Interviewer: The target is thioredoxin: MSVQSIKEDAFEEEVINSSIPVLIDFWAEWCGPCKEIAPILEEISNEMENKIKIIKINIDENPNIPNQYSVQSIPTLIIFKKGQPIATKVGNAIKSELLTWIETSI

The starting nanobody is: QVQLVESGGGLVQPGGSLRLSCAASGFSLSTETDYLMGWFRQAPGQGLEAVAAIELPDGTIYYADSVKGRFTISRDNSKNTLYLQMNSLRAEDTAVYYCAAFRQTNGTYHFGNNYWGQGTLVTVSS

Predicted complex (target, then binder):
Amino acid sequence: MSVQSIKEDAFEEEVINSSIPVLIDFWAEWCGPCKEIAPILEEISNEMENKIKIIKINIDENPNIPNQYSVQSIPTLIIFKKGQPIATKVGNAIKSELLTWIETSI
Amino acid sequence: QVQLVESGGGLVQPGGSLRLSCAASGFSLSTETDYLMGWFRQAPGQGLEAVAAIELPDGTIYYADSVKGRFTISRDNSKNTLYLQMNSLRAEDTAVYYCAAFRQTNGTYHFGNNYWGQGTLVTVSS
């Protein structure tokens, strides 16, 4: 329901082994635009419960996963399906844009 | 070319204070827009942690929860220098401290458009 913050040691279980698509929000405390997107993702997580799992990864606390998937900017959203990255969206966005992107990606 | 040079690190006892400086060249703290400038630290064997930062030009300030009330970020535009005043230092504050500037473009911070200093070591030990 609520967007969960995960650490790198949970990545395999929460993302790779997930039975439904996972949207990952890469963010940092110092990133203003990242904070603007956060409440929108909470809304989407509630509206799309059981269709997509939304999690967030703090890049300062968890540097290895962002590096592994070539995250070069924040905010960055990546959708994983069956353990593979299938779509990436970079930058701030409004809710309708995010919903359309998610629905056409999964 | 932009250059950031940190100074002011050293050995200090718990409860003590240090003031870090980051002298900037090729980059103006008073006139640059669309930058986040601040202090990051890395303890031995740990990842990088954002400590304190200021958004240019409006001056919005961020502090990590672990340093709130003890550390103060500030700038002196006439000297083109960013400061970190560190008070009530604890052993867990031991780290290499880096000054960095991140450019924001189109609502996004791009890691390839950033500048880093060489780092200055702060050791807090009795």

All structures and outcomes here are computed predictions, and none is measured.

What does L36N+Y62F do to the binder, numbering each chain sequentially?

Designer: It ranks worse than the start, which remains our reference, the best design so far. A CDR1 leucine becomes a polar amide, and a CDR2 tyrosine loses its hydroxyl. The model cannot place either design reliably on thioredoxin, so there are no contacts to explain the drop.

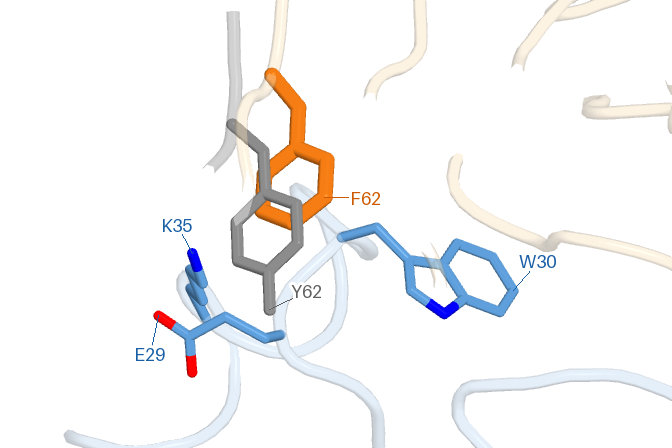
Y62F is shown near target E29, W30 and K35, with the old side chain gray, the new one orange and target residues blue. The close-ups each come from a single predicted structure, whose polar contacts are dashed; the discussion ignores those that don't recur across predictions.

Interviewer: What about Y109G, in CDR3?

Designer: The model finds it less likely to bind. Glycine removes the aromatic side chain and loosens the backbone. Either could matter, but the binding geometry is still unresolved.

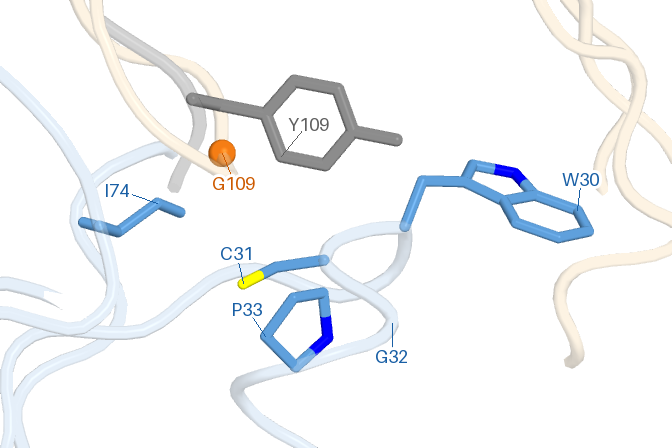
Y109G is shown with target W30, C31, P33 and I74.

Interviewer: And H110Y+F111L, just along that loop?

Designer: This mutant ranks about level with the reference and is not kept. Histidine becomes a larger aromatic, while phenylalanine becomes a smaller, branched hydrophobe. The nanobody still has no dependable placement.

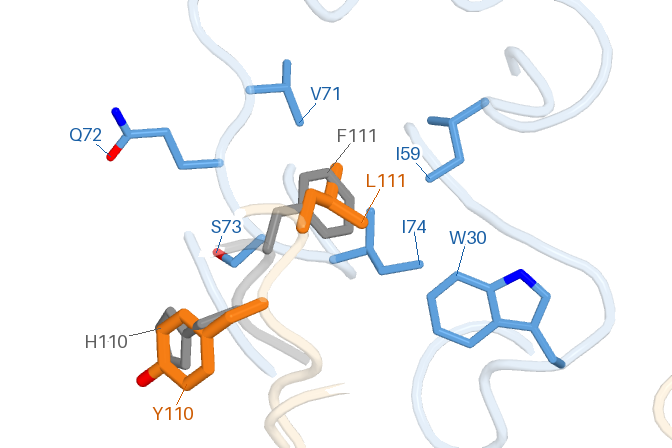
H110Y+F111L appears beside target W30, I59 and V71 through I74.

Interviewer: How does Y109W+F111R fare?

Designer: It ranks worse. The edits enlarge one CDR3 ring and replace another with a long, positively charged side chain. With no trustworthy complex, I cannot tie the loss to either bulk or charge.

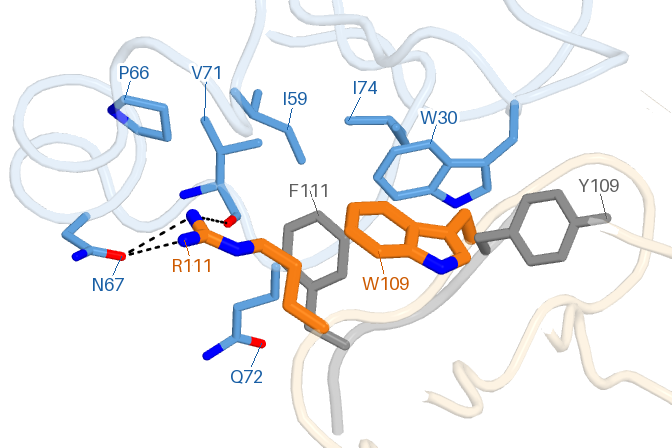
Y109W+F111R is drawn with target residues including W30, I59, N67 and I74.

Interviewer: What happens with Q104W+H110D?

Designer: Binding becomes less likely, by the model. CDR3 gains a bulky indole and a negative charge, though where they would meet the target is uncertain.

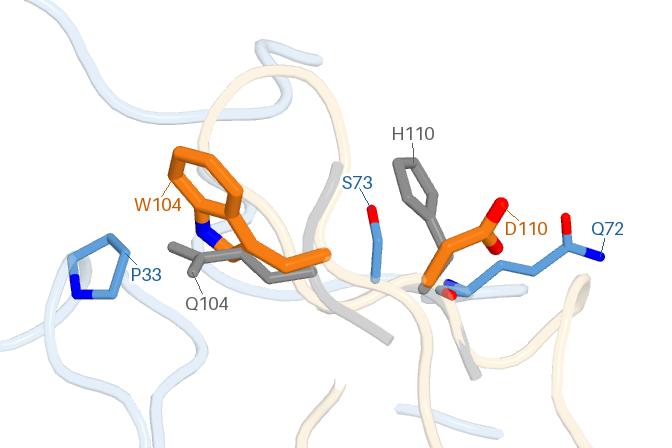
Q104W+H110D is shown near target P33, Q72 and S73.

Interviewer: And H110S+F111N?

Designer: That ranks worse too. Neighboring CDR3 rings give way to small polar groups, leaving less surface to bury, but no reliable contacts confirm that as the cause.

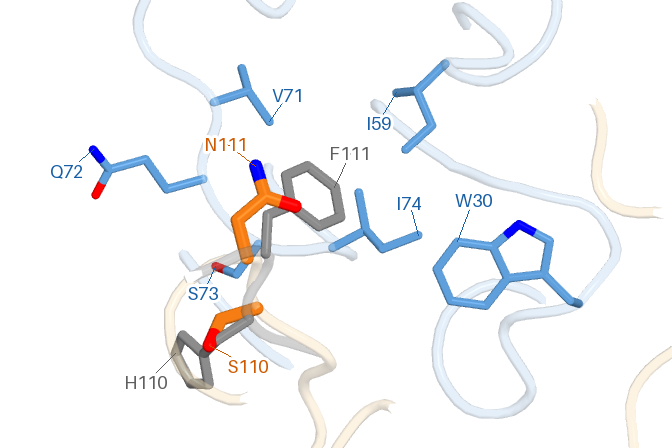
H110S+F111N appears with target W30, I59 and V71 through I74.

Interviewer: What does Y62G+F111Y do?

Designer: It ranks below the reference. CDR2 loses an entire side chain, while the CDR3 ring gains a hydroxyl. The placement stays uncertain, and the two effects cannot be separated.

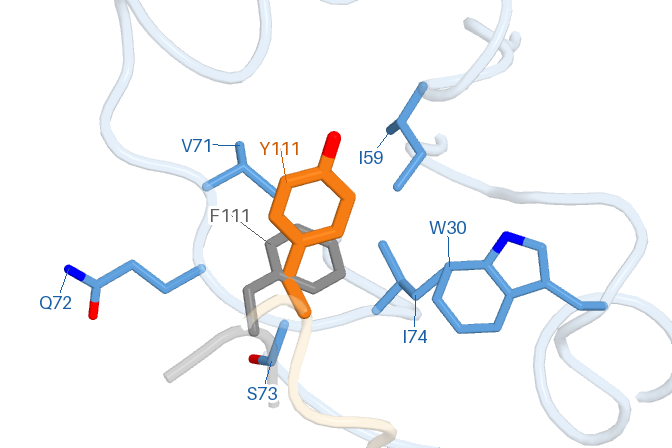
F111Y is drawn beside target W30, I59 and V71 through I74.

Interviewer: How about E55L+F111Q?

Designer: The model rates it less likely to bind. CDR2 trades an acid for a hydrophobe, and CDR3 trades a hydrophobe for an amide, again without a settled interface to interpret.

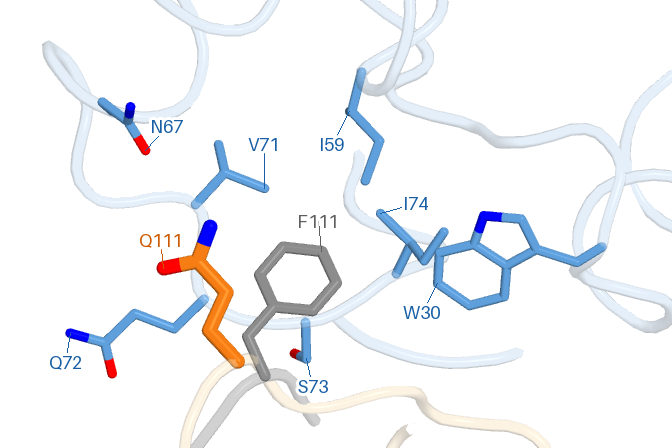
F111Q is shown among target W30, I59, N67 and V71 through I74.

Interviewer: And Y109T+F111N?

Designer: It ranks worse. Both CDR3 aromatics become shorter and more polar. Lost hydrophobic surface is a possible reason, though the structure is too uncertain to show it.

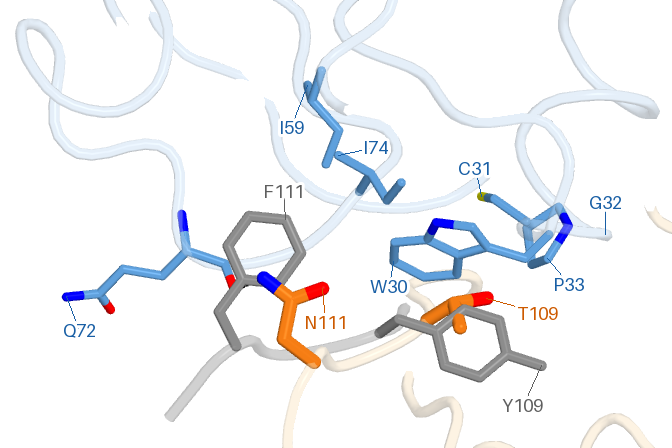
Y109T+F111N appears with target residues including W30, P33, I59 and I74.

Interviewer: What comes of H110T+F111S?

Designer: A worse ranking, so the start is still the reference. Small hydroxyl-bearing side chains replace two CDR3 rings, and no clear binding mode emerges.

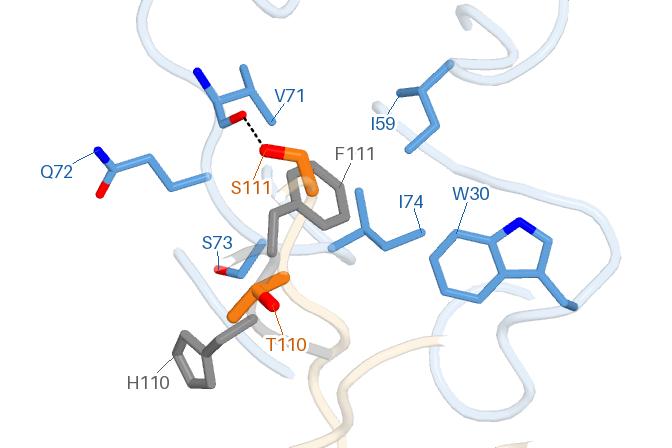
H110T+F111S is drawn near target W30, I59 and V71 through I74.

Interviewer: How does F102Y+F111L fare?

Designer: It ranks far better and becomes the reference. The model now places the nanobody confidently, with both edited CDR3 residues at the interface. Binder Y102 rests against target W30. Binder L111 nestles against target V71, Q72, S73 and I74, and its backbone hydrogen-bonds to that of Q72.

Leucine plausibly suits the aliphatic valine and isoleucine there, while tryptophan offers tyrosine a broad surface. Yet F111L brings no gain when paired with H110Y, so I credit this pair together.

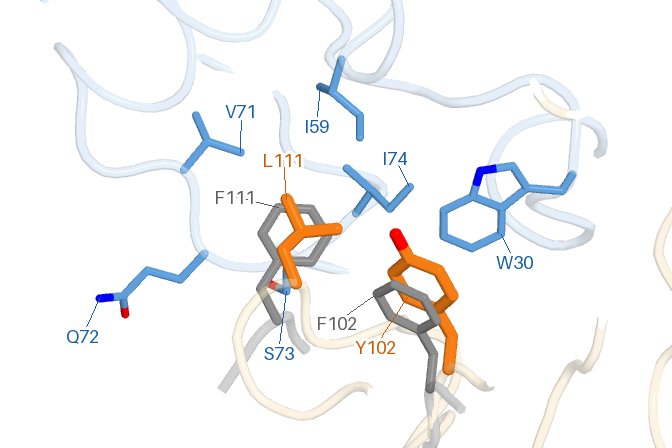
F102Y+F111L is shown with target W30, I59 and V71 through I74.

Interviewer: What about G112N on that reference?

Designer: It ranks better and is carried forward. This CDR3 position only grazes target Q72 as either glycine or asparagine, so the contacts do not explain the gain. Replacing a flexible glycine may steady the loop beside binder L111.

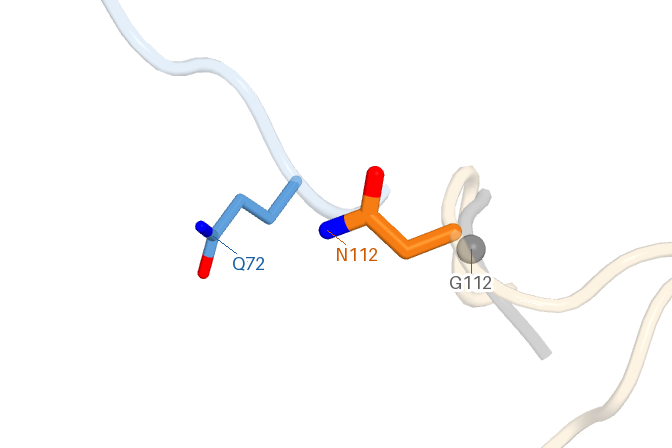
G112N appears beside target Q72.

Interviewer: And Y62I+H110S?

Designer: By the model, this mutant is less likely to bind. Binder Y62 in CDR2 lies against target E29 and W30, whereas the shorter isoleucine keeps only W30. At binder position 110, serine brushes target Q72 and S73 much as histidine does. The lost reach to E29 is a plausible cost, although neither edit is tested alone.

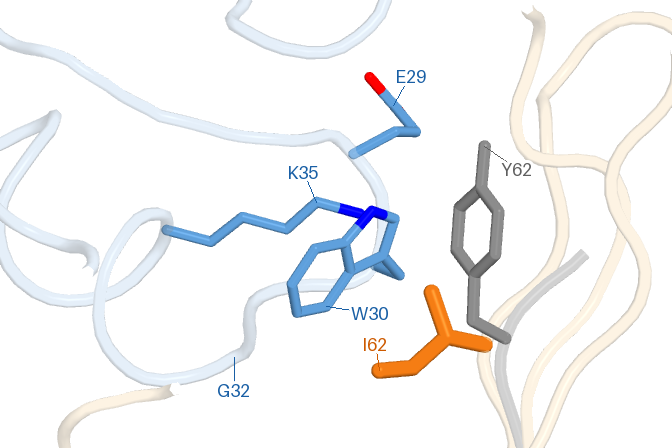
Y62I is drawn with target E29, W30, G32 and K35.

Interviewer: What happens with Y62R+Y102F?

Designer: It ranks far worse. In the reference, both tyrosines pack against target W30, and binder Y62 also meets target E29. The mutant has no reliable placement at all. Arginine might seem a partner for that glutamate, but it replaces a flat ring with a flexible, charged chain. Meanwhile, position 102 returns to its starting phenylalanine. Either edit, or both, could be responsible.

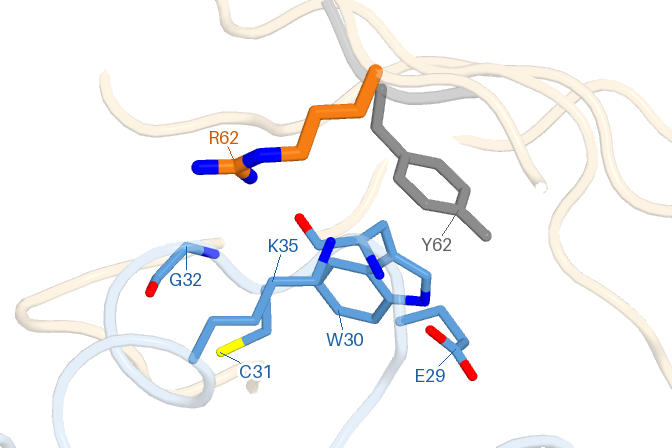
Y62R is laid onto the reference's pose, near target E29, W30, C31, G32 and K35.

Interviewer: How about Y102I+H110Y?

Designer: The ranking is about unchanged, and the reference stays. Binder I102 only skims target W30, where tyrosine packs against it, while Y110 turns a light touch on target Q72 and S73 into packing against S73.

Other contacts shift too. Binder L48 moves from target D60 to W30, binder Y109 gains target P33, and binder G107 forms a backbone hydrogen bond with target N92. Binder L36 loses target W30, and binder Y62 loses target E29. The gains and losses may roughly cancel.

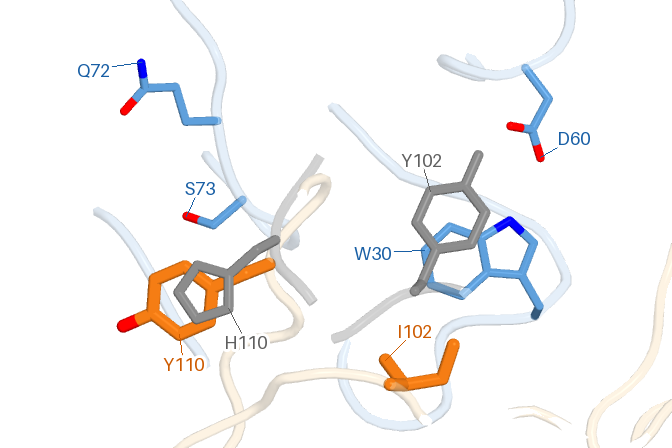
Y102I+H110Y is shown with target W30, D60, Q72 and S73.

Interviewer: And L29F+Y102L?

Designer: It is about as likely to bind, by the model, and is not kept. Binder position 29 in CDR1 makes no consistent target contact with either side chain. Binder L102 preserves the packing against target W30, which suggests that this contact needs neither an aromatic ring nor a hydroxyl.

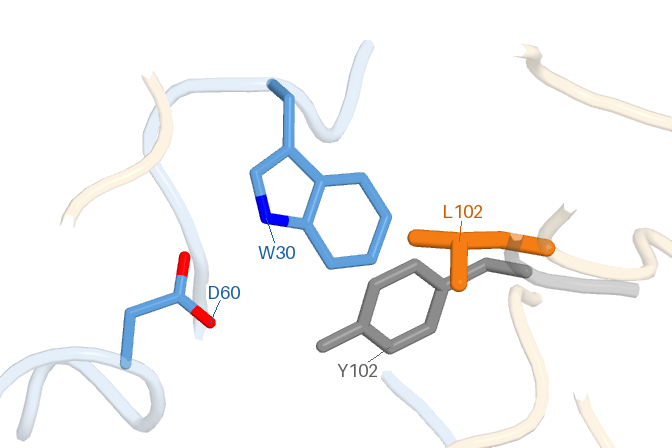
Y102L appears near target W30 and D60.

Interviewer: What does Y102L+Y109L do?

Designer: It ranks about the same, leaving the reference in place. Binder L102 again meets target W30. Binder L109 keeps the tyrosine's contact with W30 and its backbone hydrogen bond to target I74, and adds packing against target C31 and I74. That bond uses main-chain atoms, so it can survive a change of side chain.

Elsewhere, binder Q104 reaches target P33, binder L111 reaches target I59, and binder G107 makes a backbone hydrogen bond to target N92, while binder L48 loses target D60. Added contacts do not necessarily raise the ranking.

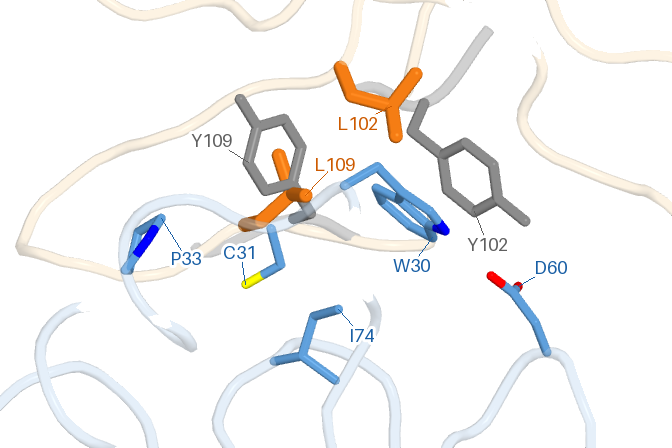
Y102L+Y109L is drawn with target W30, C31, P33, D60 and I74.

Interviewer: How does T108I+H110Y fare?

Designer: This mutant ranks far better and becomes the reference. In CDR3, T108 only brushes target S73, I74, P75, V90 and G91, whereas I108 packs against V90 and G91. Isoleucine keeps threonine's branched shape but replaces its hydroxyl with a longer hydrocarbon arm, which should suit that nonpolar patch. Binder Y110 settles against target S73, which histidine only grazes, and binder Y109 gains target P33.

H110Y also appears in two mutants that rank level with their references, which points toward T108I. Those carry other edits, however, so the gain may need both.

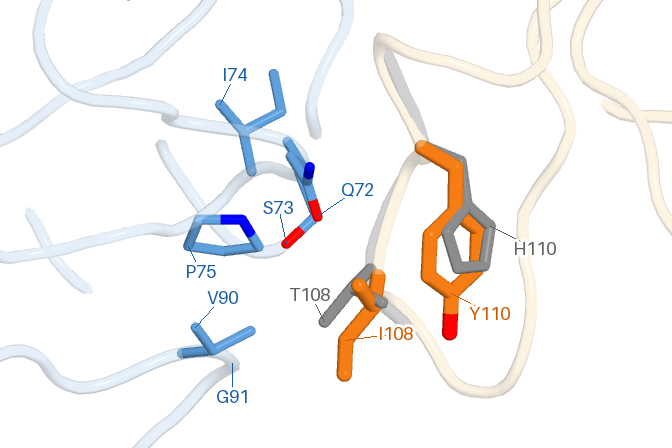
T108I+H110Y is shown with target Q72 through P75, V90 and G91.

Interviewer: Which design is best overall?

Designer: The one carrying F102Y+T108I+H110Y+F111L+G112N, which ranks far better than the start and has a confidently predicted interface. Its sequence is: QVQLVESGGGLVQPGGSLRLSCAASGFSLSTETDYLMGWFRQAPGQGLEAVAAIELPDGTIYYADSVKGRFTISRDNSKNTLYLQMNSLRAEDTAVYYCAAYRQTNGIYYLNNNYWGQGTLVTVSS

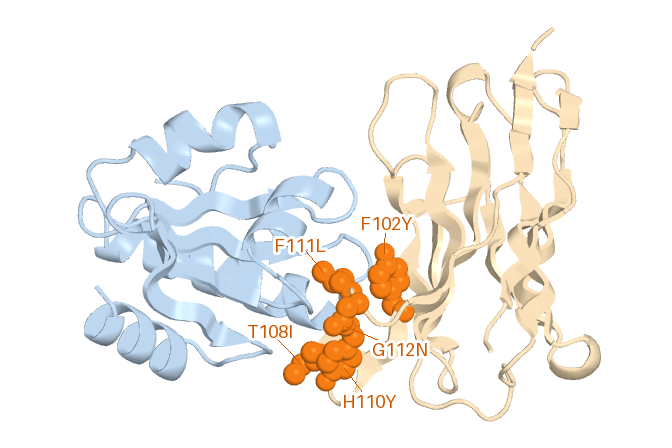
The whole final complex shows the target in pale blue and the binder in pale orange, with side chains that differ from the start as orange spheres.

Interviewer: So what does thioredoxin want from a binder?

Designer: The predictions favor hydrophobic and aromatic side chains around target W30, supplied here by binder L36, F40, Y62, Y102 and Y109. Binder Y62 also reaches target E29, and framework residues F40 and L48 meet target D60. Tyrosine serves at binder positions 102 and 109, with leucine ranking similarly.

They also favor a CDR3 lying along target V71 through I74, with backbone hydrogen bonds from binder 109 to target I74 and from binder 111 to target Q72. The preferred combination has isoleucine at 108 against target V90 and G91, tyrosine at 110 against target S73, leucine at 111, and asparagine rather than glycine at 112.

The predictions argue against glycine at binder 109. More tentatively, because those edits come in pairs, they argue against polar or charged residues at 111, replacing Y62, and phenylalanine at 102.